Minibinder variants against a ribosomal protein eL8/eL30/eS12/Gadd45 domain-containing protein

The target was a ribosomal protein eL8/eL30/eS12/Gadd45 domain-containing protein from Lactobacillaceae.

Target sequence: MTNQEKAQQLLGLVRRAGQLTTGEQFTLASIRDRSAKLVILANDASDNTLKQFRDKTASYQISLDETFTKADLSAAIGMKRTVVAIKDAGFADKLKALLS

Starting binder sequence: MNLTEAEDAAQDYLESGSPRTRERILRFLSSDPKYAPALAAFEEYLKGKIDQSDFVARLARILKEIRRRYQ

This is the structural model for those sequences.
Amino acid sequence: MTNQEKAQQLLGLVRRAGQLTTGEQFTLASIRDRSAKLVILANDASDNTLKQFRDKTASYQISLDETFTKADLSAAIGMKRTVVAIKDAGFADKLKALLS
Amino acid sequence: MNLTEAEDAAQDYLESGSPRTRERILRFLSSDPKYAPALAAFEEYLKGKIDQSDFVARLARILKEIRRRYQ
């Protein structure tokens, strides 16, 4: 398996472990309260959405990944989403290593 | 529906306004007394007593507390 495929499998596990927050509003809330350890943003999101999350994660010094399309991200977690946040530092570190 | 799926359904409702999604959330949150604070927050949002940002913040805190208490 490629590292991207391994990251997709790990995202499914993160969700089942209750450590994944999904969707624009809940992800923004997790950035603001600093519970987000890594934000994964679909690289084919709208320009407004890309700017919003790039600015917000930079402002709060939260790691941002843009490796996945919406289709790939959605398949990995089993639901349609443009953006998600990982709340567990261990899972976040493992995902960063795979996606680097 | 479990607690993670309820949070995901709430996000879906905020994006779509779907009556079907609203009813799914209400049914789940009404199913068990431990969800009463989450049900109250959602009902206040539906009545327009709190805005979207306030609802999201409250729900996230309530669900975190339920997970901590009943894990």

All structures and effects on binding were predicted by computer rather than measured.

The first design, D12V+L59G, was predicted to impair binding severely relative to the start. Binder D12, on helix 1, had formed a salt bridge with target R81, and binder L59, on helix 4, had rested against target F26. The variant could not be placed reliably on the target. Valine has no charge and glycine no side chain, so either loss could have been responsible.

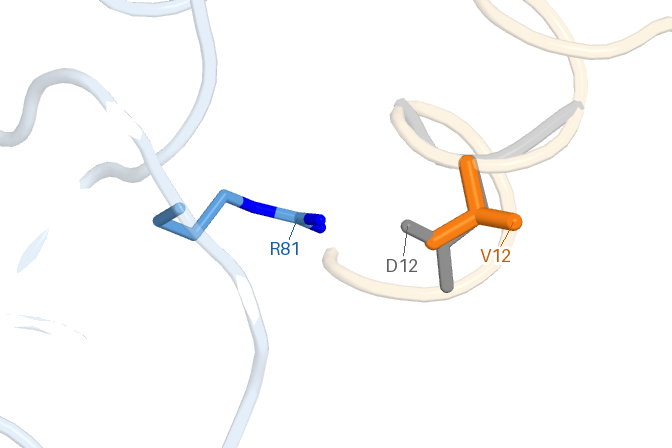
D12V laid onto the starting pose near target R81, with the old side chain gray, the new one orange and the target's residues blue. Throughout, dashed lines are the polar contacts of just the one model drawn; the description keeps to bonds found in a majority of the models.

Q11D was predicted to impair binding sharply. Binder Q11, on helix 1, had lain against target G23, F26 and R81 and hydrogen-bonded to the backbone of Q25 and F26. No dependable arrangement emerged with aspartate, which may have been too short for that site and lacks glutamine's hydrogen-bond donor.

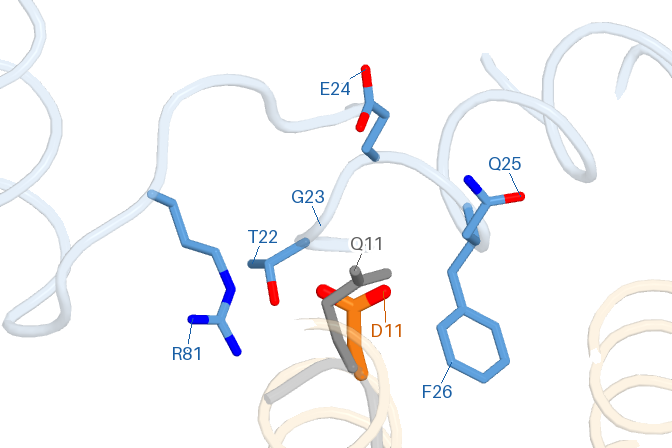
Q11D with target T22, G23, E24, Q25, F26 and R81.

For Q11E+D12E, the prediction was greatly impaired binding. The binder's position became uncertain, leaving open the fate of Q11's hydrogen bonds and D12's salt bridge to target R81. The first swap turned an amide into an acid and the second lengthened an existing acid, but this design could not separate their effects.

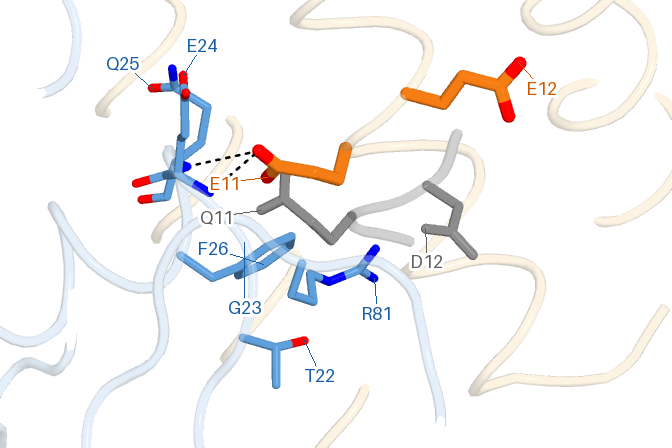
Q11E+D12E with target T22 through F26 and R81.

E5D+D8L, both on helix 1, was predicted to impair binding heavily. Binder E5 had only grazed target R15. Binder D8 had made a salt bridge with that arginine, a hydrogen bond to target T22, contact with M79 and a backbone hydrogen bond with R81. Leucine seemed a poor match for such a polar site, although the swaps came together and gave no trustworthy complex to inspect.

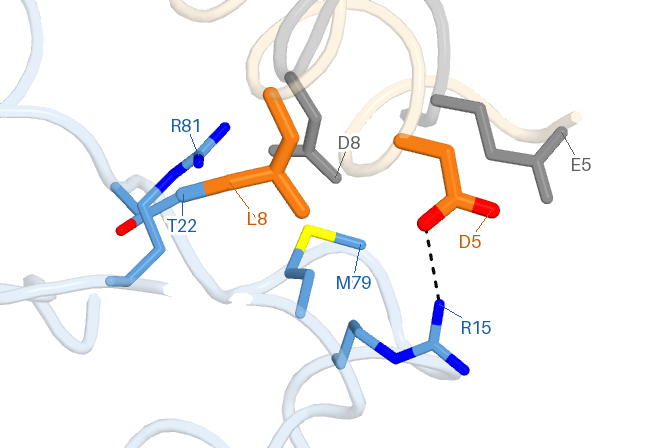
E5D+D8L with target R15, T22, M79 and R81.

Next came Q11E+Q52M, which was predicted to impair binding. Binder Q52, on helix 4, had touched and hydrogen-bonded to target Q25, whose backbone was held by binder Q11. Both swaps thus removed an amide next to the same target residue. The new contacts were unresolved, and neither swap could be singled out.

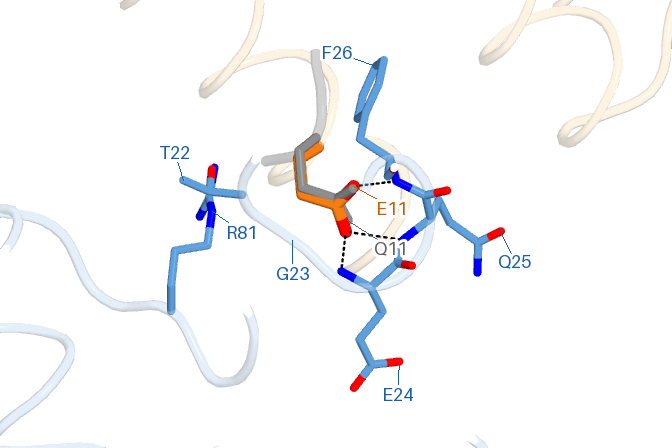
Q11E, from Q11E+Q52M, with target T22 through F26 and R81.

On its own, L59G was predicted to impair binding severely. It removed the leucine that had leaned on target F26, and the binder no longer had a well-defined placement. Glycine probably left a gap beside the ring and may also have loosened helix 4. This swap could have accounted for the first design's result, so the effect of D12V remained unknown.

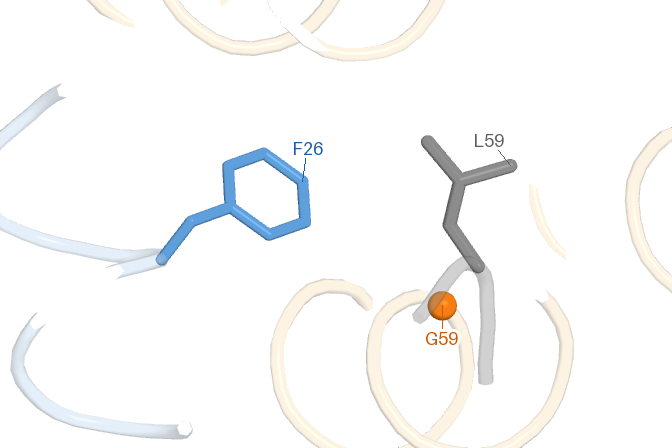
L59G beside target F26.

Q11E alone was predicted to impair binding. Like glutamine, the glutamate lay against target G23, F26 and R81, but its hydrogen bonds went to the backbone of E24 and F26 instead of Q25 and F26. The loss was smaller than with aspartate, suggesting that side-chain length preserved the fit while a neutral amide suited the site better than a charge.

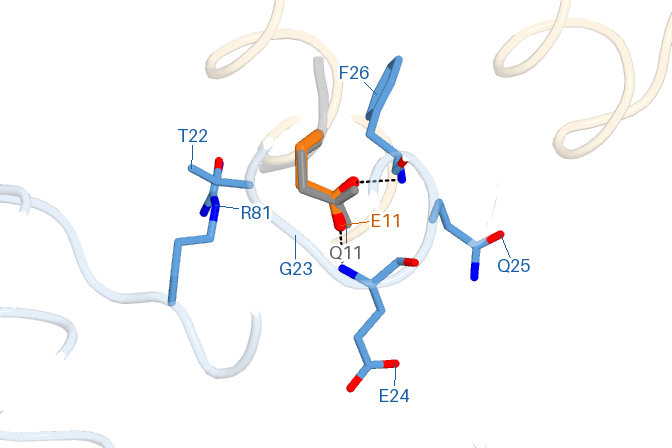
Q11E with target T22 through F26 and R81.

With V56A+R67Y, binding was predicted to be strongly impaired. Both positions are on helix 4, where binder V56 had nestled against target Q25 and F26, and binder R67 had sat near the similarly charged target K87. The variant's placement was unreliable. Any relief of that repulsion may have been outweighed by lost packing at position 56, though the tyrosine could have carried its own cost.

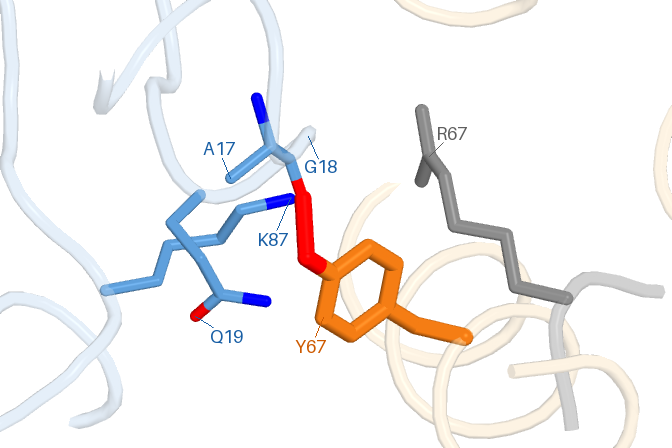
R67Y with target A17, G18, Q19 and K87.

D8A+Q52F was predicted to impair binding by a wide margin, so the start remained the running best. Alanine could not reproduce binder D8's polar bonds to target R15 and T22, nor could phenylalanine supply binder Q52's hydrogen bond to target Q25. No credible complex was obtained, but the result was consistent with a need for an acid at position 8.

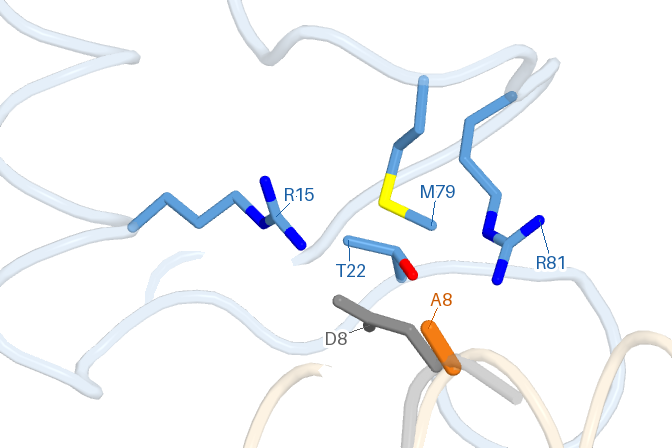
D8A laid onto the starting pose, with target R15, T22, M79 and R81.

S53E was predicted to improve binding greatly and became the running best. Binder S53, on helix 4, had made no lasting contact with the target, whereas glutamate formed a salt bridge with target R32. The longer, negatively charged side chain apparently reached a partner that serine could not, adding an anchor on the target helix that also carries Q25 and F26.

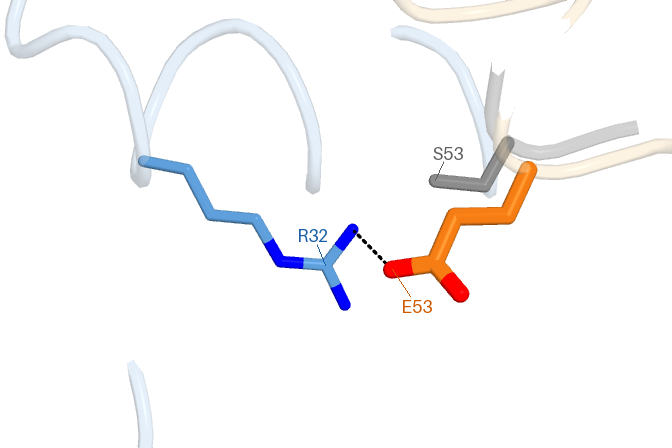
S53E beside target R32.

Built on that design, Q52K+E53Y was predicted to impair binding sharply. In the running best, binder Q52 rested on target Q25 and binder E53 paired with target R32; where their replacements lay was uncertain. Tyrosine gave up the negative charge and lysine put a positive one next door, so both may have made this stretch less suited to the target arginine.

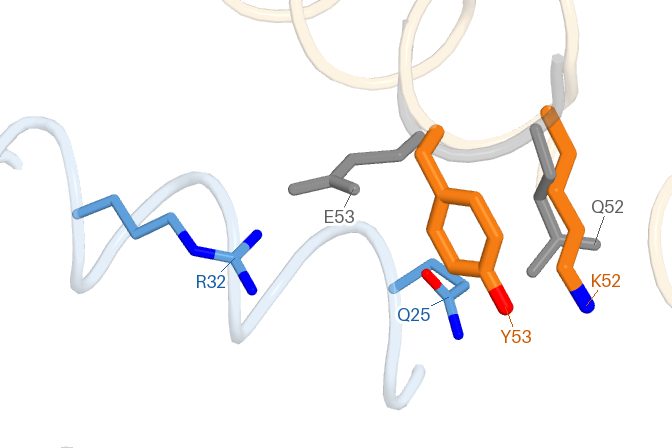
Q52K+E53Y with target Q25 and R32.

The prediction for A10I was severely impaired binding. Binder A10, on helix 1, had sat against target F26, and with isoleucine the binder found no convincing fit. The alanine methyl group probably filled the available room, so that a larger, branched side chain crowded either the ring or the binder's own helices.

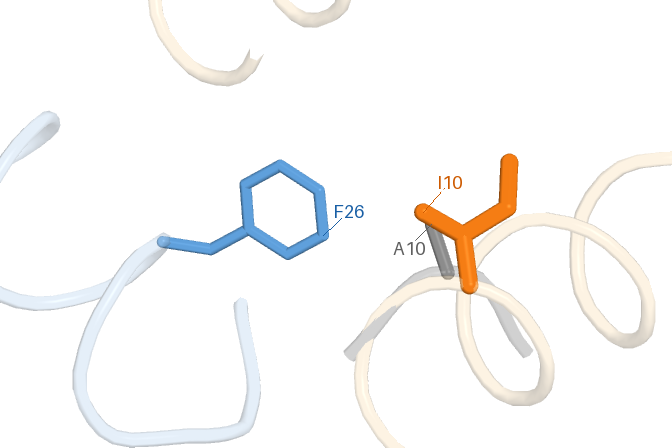
A10I beside target F26.

D8E was predicted to improve binding substantially, and it joined S53E in the running best. Glutamate kept the salt bridge with target R15, the contact with M79 and the backbone hydrogen bond with R81, but lost the hydrogen bond to T22. Elsewhere, binder R67 came close to the like charge of target K87 again. These contacts did not explain the gain, although the extra reach may have allowed a more relaxed salt bridge.

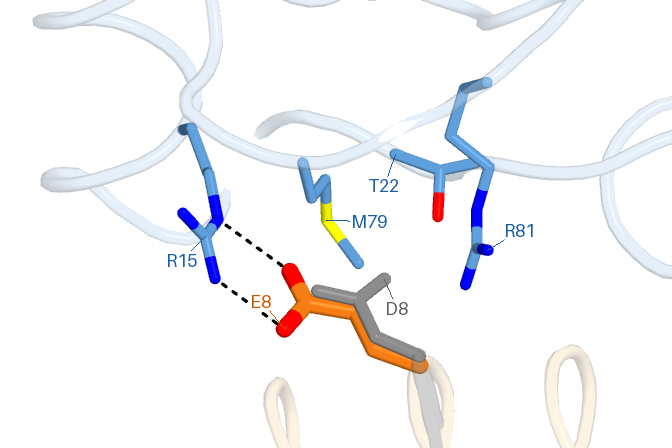
D8E with target R15, T22, M79 and R81.

Applied to the D8E+S53E design, Q11E was predicted to impair binding strongly. As before, glutamate stayed against target G23, F26 and R81 while one hydrogen bond moved from the backbone of Q25 to that of E24. The gains elsewhere evidently did not make a charge acceptable in this closely surrounded position.

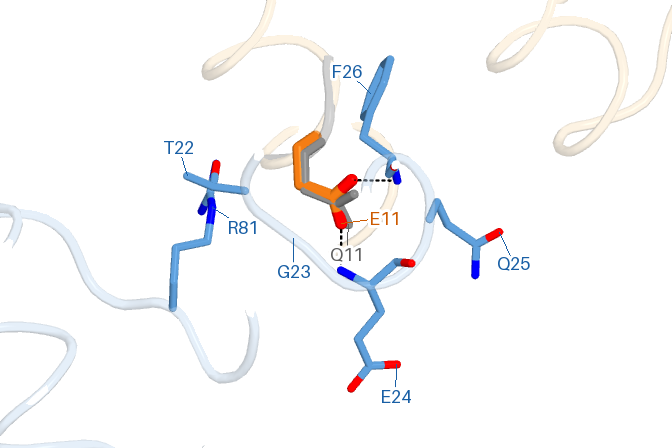
Q11E in the D8E+S53E background, with target T22 through F26 and R81.

Binding was predicted to be greatly impaired by E7Q+Q11E. At binder position 7, on helix 1, glutamine touched target F26 just as glutamate had. Binder E11 lay against target T22 and F26, without Q11's hydrogen bonds to the target backbone or its contacts with G23 and R81. Removing a neighbouring negative charge therefore did not rescue Q11E, and the effect of E7Q alone stayed unknown.

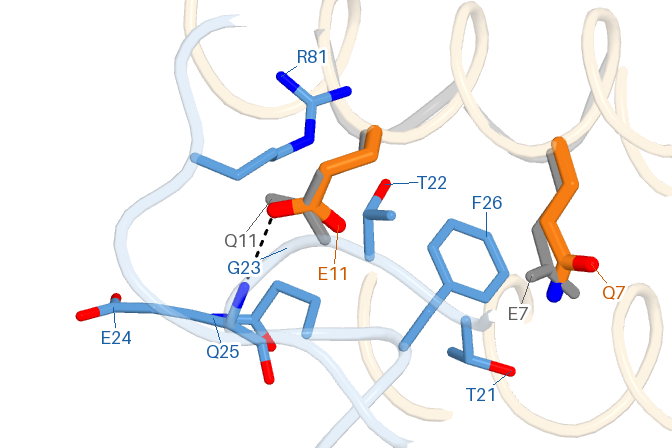
E7Q+Q11E with target T21 through F26 and R81.

L59F+K64E, both on helix 4, was predicted to improve binding, and both swaps were kept. Binder F59 met target F26 as the leucine had, and binder A60 now touched that ring too. Position 64 made no persistent target contact as either lysine or glutamate. A snugger aromatic fit was a plausible cause, but the charge reversal could have acted indirectly, and neither swap was tested alone.

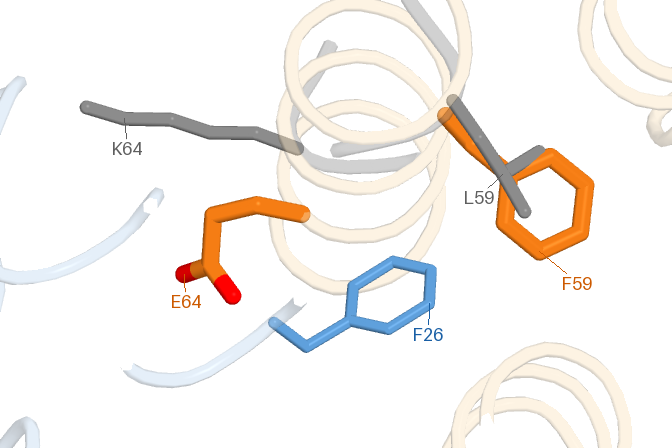
L59F+K64E with target F26.

The best design overall carried D8E+S53E+L59F+K64E. It was predicted to bind far better than the start, and its interface was modelled with confidence.

Final binder sequence: MNLTEAEEAAQDYLESGSPRTRERILRFLSSDPKYAPALAAFEEYLKGKIDQEDFVARFARILEEIRRRYQ

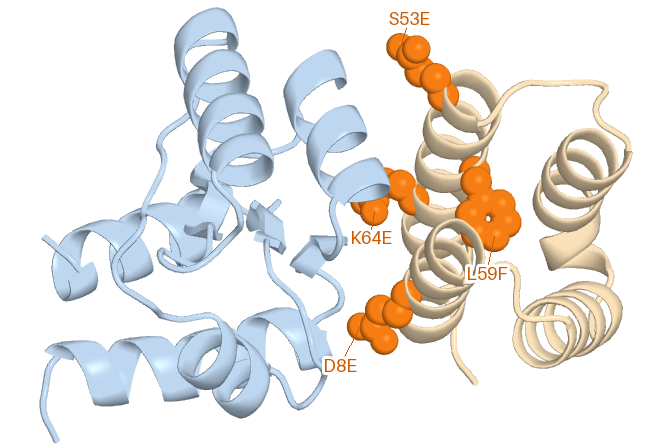
The whole final complex, with the target pale blue, the binder pale orange and the side chains that differ from the start as orange spheres.

Taken together, the predictions favored a binder that enclosed target F26 between helices 1 and 4, using E7, A10, Q11, V56, F59 and A60. They preferred a small side chain at position 10 and a large hydrophobic one at 59. At position 11 they favored glutamine, whose neutral amide bonded to the backbone of target Q25 and F26. Binder L14 and V56 added hydrophobic contact with target Q25.

Around that core, the predictions favored acids facing the target's arginines: glutamate at binder position 8 for R15, and glutamate at 53 for R32. Binder D12 paired with target R81, though it was never varied alone. The clearest things to avoid were an acid at 11, isoleucine's bulk at 10 and glycine at 59. Removing the acid at 8, 12 or 53, shrinking V56 or replacing Q52 was also disfavored, but that evidence came from designs with paired swaps.